Biochemist: How does a small helical binder cover exposed aromatic side chains while accommodating the acidic and basic groups around them? That is the problem at this site on a polymerase beta nucleotidyltransferase domain-containing protein from unclassified Nitrospirota.

The target sequence is MLRTTRRERIKSLAEDFNLDLIILFRMESKGLSCKKNDIDIAVRCNKKECDTHWDRGLVKAMADIFNNSRIALYQINEADPFLLFEIAYDGVPIYEKTQETYAAFQAWALDKFKKAEATLKQAQAMARL

Our 63-residue starting minibinder is SFLDFLLRSFSDRELKPILRQQRALFHRYKAEFAREGLDKTEDEIGAAAMLEMQAIIAREYGR

Predicted complex (target, then binder):
Amino acid sequence: MLRTTRRERIKSLAEDFNLDLIILFRMESKGLSCKKNDIDIAVRCNKKECDTHWDRGLVKAMADIFNNSRIALYQINEADPFLLFEIAYDGVPIYEKTQETYAAFQAWALDKFKKAEATLKQAQAMARL
Amino acid sequence: SFLDFLLRSFSDRELKPILRQQRALFHRYKAEFAREGLDKTEDEIGAAAMLEMQAIIAREYGR
């Protein structure tokens, strides 16, 4: 039986949990600031197939794959706009369902940041009237 | 724009902590508005957080 690569294990995990995107981020900041090397992983799942119990199983599976018990898991589906932008700016996709999935996520995350700014500009303009 | 300003003004090393602080402000305002019974949209909460972040940047980074 051939050994399963980390890439193949991640793909199987994504299929089992119905994920369309897995992103590592904060990789450059992990050197010195944390008592253990946390692995910050953002995931996005298809909305109908996410359930409330997958996060515990997903964290355990990720810990096994990365041989690291300190997995910080972030659900893209529930993330605030500034976390989404950090993930899009700093992230490295390790799984995407299609070749365009990560690029589309980046554009969407950027748009959410821009919408918050547009709201601020509107409020500032109204205050001057 | 504020986004363009951030990307031009800060290195990657400087920007990442700023974005994390921005996120922390978002959650603080979200919690404050909820406690006050104010029904604020995500964009309105984000706007409040951005306004304070602009003040922090001006004070702490000279920008």
């Amino acid at each position: 039986m051939l050994r399963t690569t980390r890439r193949e294990r991640i793909k199987s995990l994504a299929e089992d949990f119905n994920l369309d995107l897995i992103i590592l981020f904060r990789m450059e900041s992990k050197g010195l600031s944390c008592k253990k090397n946390d692995i910050d992983i953002a995931v996005r799942c298809n909305k109908k197939e996410c359930d409330t119990h997958w996060d515990r199983g997903l964290v355990k599976a990720m810990a096994d794959i990365f041989n690291n018990s300190r997995i910080a898991l972030y659900q893209i589906n529930e993330a605030d706009p500034f976390l989404l932008f950090e993930i899009a700016y700093d992230g490295v996709p390790i799984y995407e369902k299609t070749q365009e999935t990560y690029a589309a996520f980046q554009a969407w995350a950027l748009d959410k940041f821009k919408k918050a700014e547009a709201t601020l500009k509107q409020a500032q303009a109204m205050a001057r009237l | 724009s504020f986004l363009d300003f951030l990307l031009r003004s800060f290195s990657d090393r400087e920007l990442k902590p700023i974005l994390r602080q921005q996120r922390a402000l978002f959650h603080r305002y979200k919690a404050e508005f909820a406690r006050e019974g104010l029904d604020k949209t995500e964009d309105e909460i984000g706007a409040a957080a951005m306004l304070e972040m602009q003040a922090i940047i001006a004070r702490e980074y000279g920008r």

Structural biologist: All structures and binding changes here come from computational modelling, not measurement. Binder helix 2 runs along the target's D80 to D90 stretch, while helices 1 and 3 meet its helix around F113 and L120. Each mutant is compared with the current lead, initially the starting design.

Biochemist: What does L19→Y do in binder helix 2?

Structural biologist: It is predicted to be deleterious. Leucine rests against target F85; tyrosine keeps that contact and adds Y89, while binder L3 loses target K114. The larger, more polar ring may fit less comfortably, and we keep leucine.

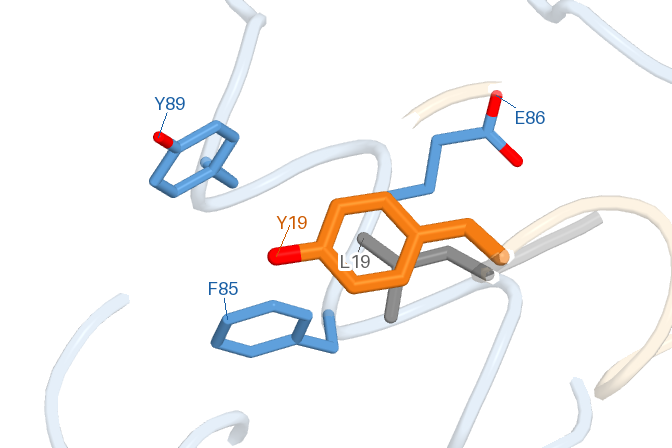
L19→Y beside target F85, E86 and Y89, with the old side chain gray, the new one orange and target residues blue. Dashes in these pictures mark polar contacts in a single prediction; a bond that most other predictions lack is treated as absent in the text.

Biochemist: And H27→R, further along that helix?

Structural biologist: Predicted affinity is higher, making this the current lead. Histidine hydrogen-bonds to target D80, whereas arginine has no persistent partner. A positive charge near that acid could help, but the contacts don't explain the gain.

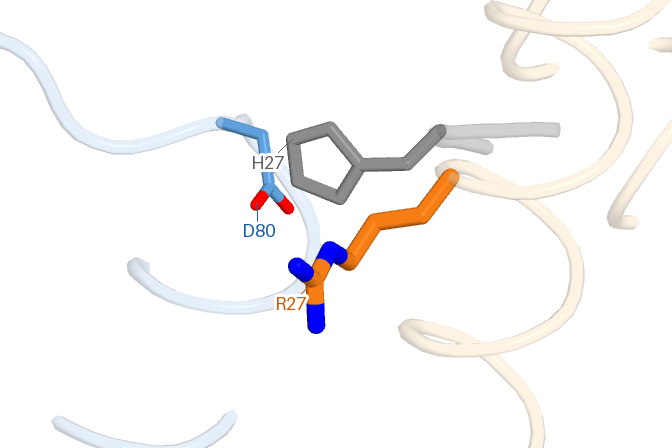
H27→R near target D80.

Biochemist: What about its neighbor, with F26→V?

Structural biologist: That ranks far lower. Phenylalanine covers target D80, P81 and F82, and with valine no reliable bound arrangement emerges. I infer that the ring is an anchor, which a short, branched side chain cannot replace.

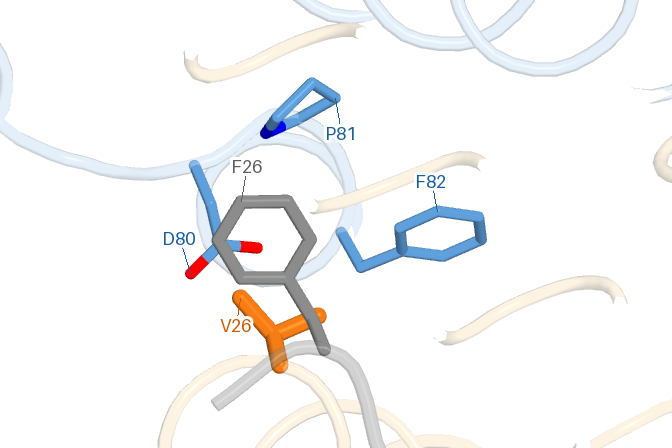
F26→V with target D80, P81 and F82.

Biochemist: How does Q22→Y fare, a turn earlier?

Structural biologist: It is predicted to diminish binding sharply. Glutamine lies against target F82. Tyrosine also reaches F113, but binder R23 loses its contact with F82. A rigid ring may crowd this spot, so glutamine stays.

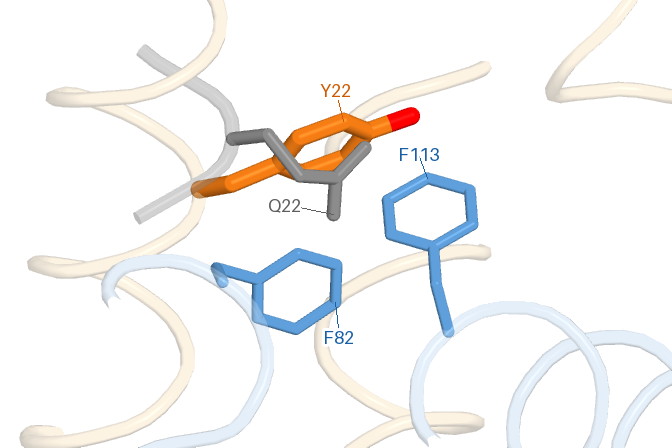
Q22→Y with target F82 and F113.

Biochemist: What happens with K30→A in helix 2?

Structural biologist: The mutation is predicted to be neutral. Neither lysine nor alanine makes a lasting contact with the target, so there is little to gain or lose. The current lead stands.

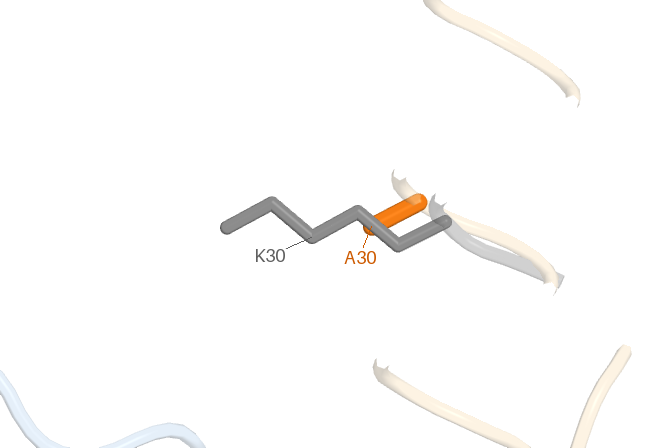
K30→A, with no target residue close enough to show.

Biochemist: And R23→S, in the same helix?

Structural biologist: It is computed to be strongly favorable, and we carry it forward. Arginine forms a salt bridge with target D80 but sits near the like charge of target R26. Serine hydrogen-bonds to D80 and still touches F82 and L83. Binder R27 now pairs with D80, and binder L19 and R20 settle against target E86. Serine probably relieves repulsion and crowding while keeping the acid satisfied.

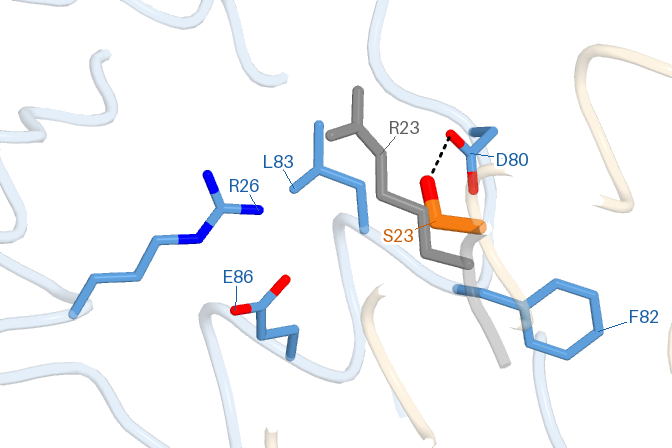
R23→S among target R26, D80, F82, L83 and E86.

Biochemist: Over in helix 3, what does D43→W give?

Structural biologist: Predicted affinity is much lower. Aspartate touches target K115 and T119, while tryptophan lies on T119, L120 and A123. Distant contacts change too: binder R20 gains a hydrogen bond to target S29 but loses its salt bridge to E86, and binder F2 and L7 leave target F113 and Y89. The bulky indole seems to shift the whole binder, so we leave it out.

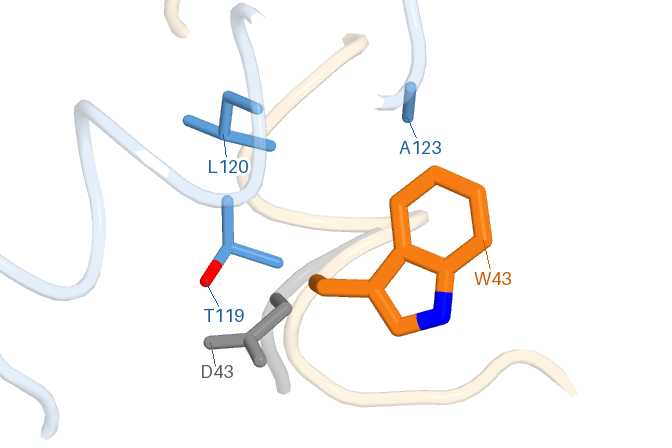
D43→W near target T119, L120 and A123, with the old binder superposed on the new pose.

Biochemist: How about Q22→L in helix 2?

Structural biologist: This is predicted to boost binding and joins the current lead. Leucine touches target F82, as glutamine does. Elsewhere, binder L3 gains a backbone hydrogen bond to target E117, and binder D12 gains packing with target Y89 as L19 loses it. A nonpolar side chain is plausibly cheaper to bury against F82 than an amide, without tyrosine's bulk.

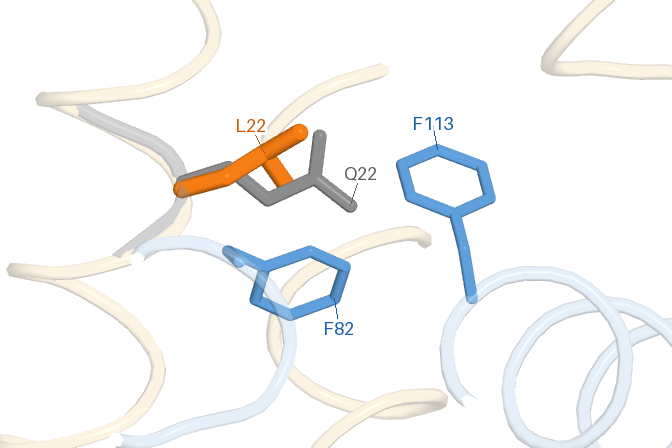
Q22→L with target F82 and F113.

Biochemist: What does M50→I change in helix 3?

Structural biologist: The mutant ranks about the same. Methionine spans target F82, F113, A116, E117 and L120. Isoleucine misses F113, but binder L22 picks that up and binder A49 meets target F82, so neighbors may compensate. Methionine remains.

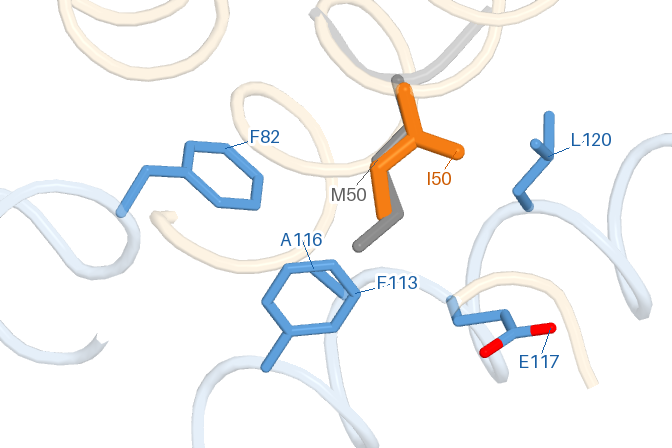
M50→I amid target F82, F113, A116, E117 and L120.

Biochemist: And L15→F, early in helix 2?

Structural biologist: Predicted affinity is essentially unchanged. Leucine leans on target Y89, and phenylalanine adds F85. There appears to be room for a ring but no reward for it, so we retain leucine.

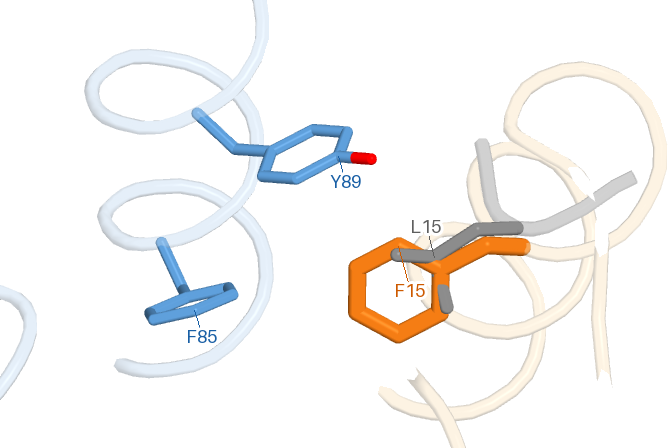
L15→F next to target F85 and Y89.

Biochemist: Back at binder position 22, what about L22→M?

Structural biologist: It is computed to be neutral, and leucine stays. Methionine keeps target F82 and extends to F113, while binder L3 loses its hydrogen bond to target E117. Since methionine reaches F113 harmlessly, tyrosine's trouble more likely lies in its shape or hydroxyl than in that contact.

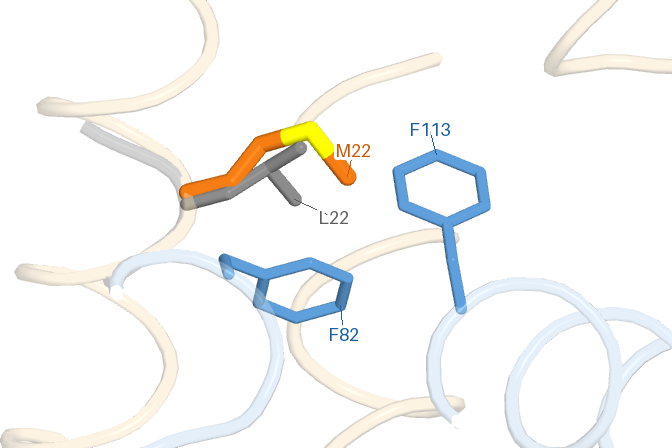
L22→M with target F82 and F113.

Biochemist: How does D43→Q compare in helix 3?

Structural biologist: It ranks level with the current lead, which we keep. Glutamine holds on to target K115 but not T119; binder A49 gains target F82 as S23 loses it. The negative charge looks dispensable, which supports bulk as the problem with tryptophan.

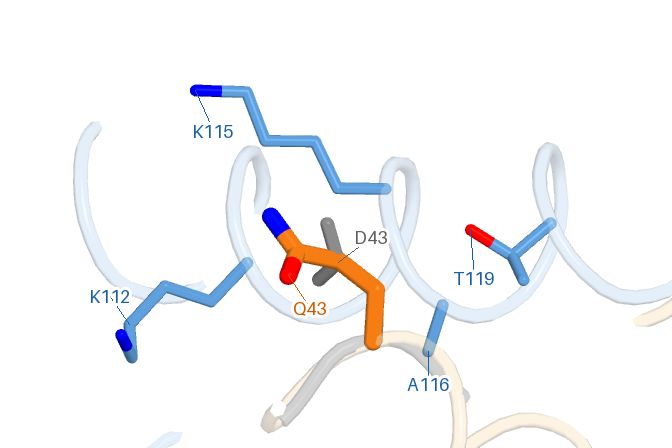
D43→Q near target K112, K115, A116 and T119.

Biochemist: A turn along, what does A47→L do?

Structural biologist: No real change in binding is predicted. Alanine sits on target T119 and L120, and leucine on L120 and A123. Binder L19 and L22 gain target Y89 and F113, while binder R20 loses its salt bridges to target E28 and E86. These shifts may cancel out, and alanine stays.

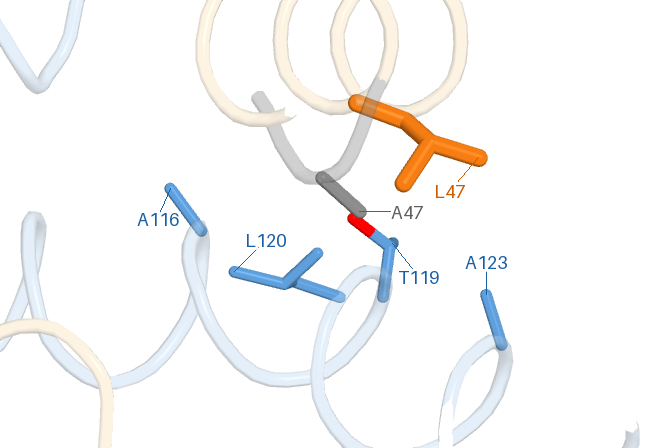
A47→L facing target A116, T119, L120 and A123.

Biochemist: And A47→W at the same position?

Structural biologist: That is computed to be strongly unfavorable. Like leucine, tryptophan trades target T119 for A123 and keeps L120. However, binder R27 loses target D80, binder R20 loses target E28, and binder L3 loses its hydrogen bond to target E117. The indole probably exceeds the space between the helices and disturbs the fit, so it is dropped.

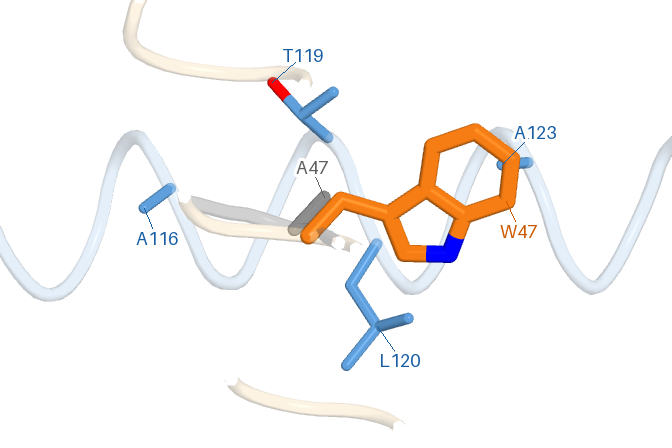
A47→W facing target A116, T119, L120 and A123.

Biochemist: In helix 1, what is the effect of F2→I?

Structural biologist: It is predicted to be neutral and isn't adopted. Both residues touch target E117 and hydrogen-bond to it through the backbone, although binder L3 loses its own bond there. A backbone interaction needs no ring, which may explain the tolerance.

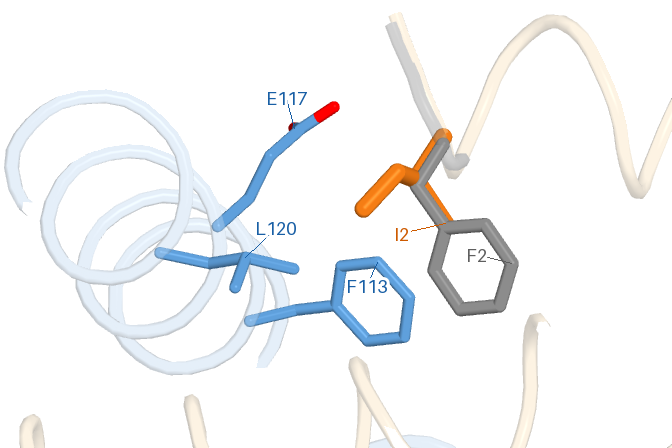
F2→I near target F113, E117 and L120.

Biochemist: What about E42→D in helix 3?

Structural biologist: The ranking hardly moves. Glutamate rests on target P81 and forms a salt bridge with K112. The shorter aspartate holds neither, while binder A49 gains target F82. That ion pair apparently contributes little, though glutamate remains.

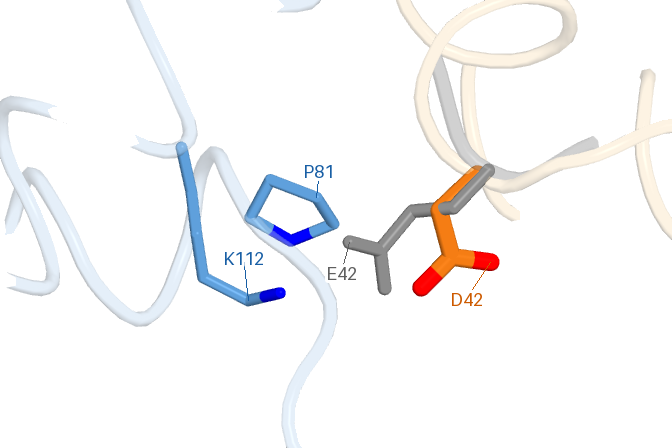
E42→D with target P81 and K112.

Biochemist: How does F2→Y do in helix 1?

Structural biologist: Predicted affinity stays about level, so we keep phenylalanine. As with isoleucine, the packing and backbone bond to target E117 survive and binder L3's bond goes. The hydroxyl finds no new partner.

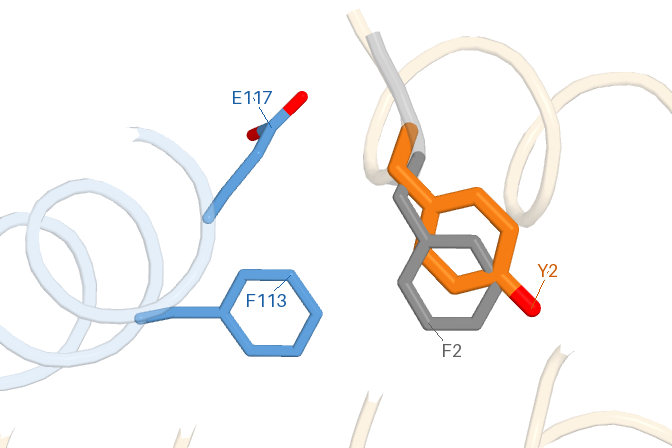
F2→Y near target F113 and E117.

Biochemist: And E44→Q in helix 3?

Structural biologist: It is computed to be neutral and is not carried forward. Both side chains only graze target T119, so the charge presumably matters little.

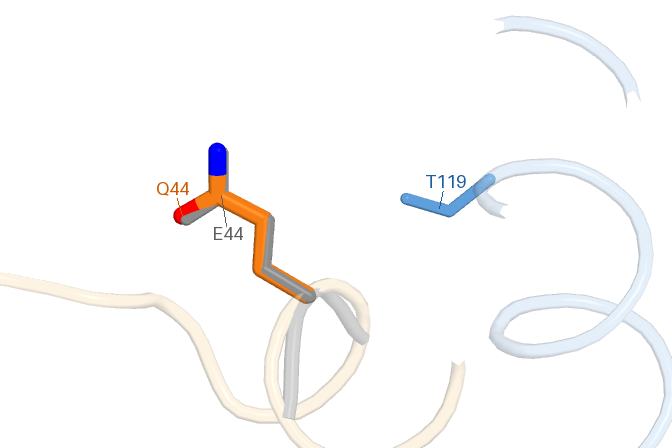
E44→Q near target T119.

Biochemist: Which design comes out best overall?

Structural biologist: The one combining Q22→L, R23→S and H27→R. It ranks far higher than the start, and its interface is predicted with confidence.

Its sequence is SFLDFLLRSFSDRELKPILRQLSALFRRYKAEFAREGLDKTEDEIGAAAMLEMQAIIAREYGR

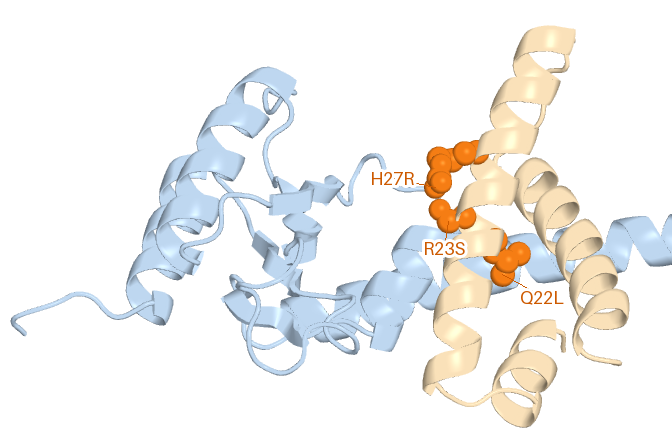
The final complex, with the target pale blue, the binder pale orange and the side chains that differ from the start as orange spheres.

Biochemist: So what does this target want from a binder?

Structural biologist: The predictions favor a nonpolar cluster around target F82: a ring at binder position 26, leucine or methionine at 22, and methionine or isoleucine at 50. Beside target D80, they favor a small hydrogen-bonding serine at 23 with arginine at 27. Leucine suits binder position 19 against target F85, and leucine or phenylalanine suits 15 against Y89. Binder D12, K16 and R20 supply polar contacts to target Y89, D90, E28 and E86, though their individual worth is untested. Binder positions 2, 30, 42 and 44 tolerate the substitutions tried.

The predictions argue against shrinking binder F26 to valine, or placing arginine at 23 near target R26. They also disfavor tyrosine at binder positions 19 and 22, and tryptophan at 43 and 47, where smaller side chains appear to fit the target better.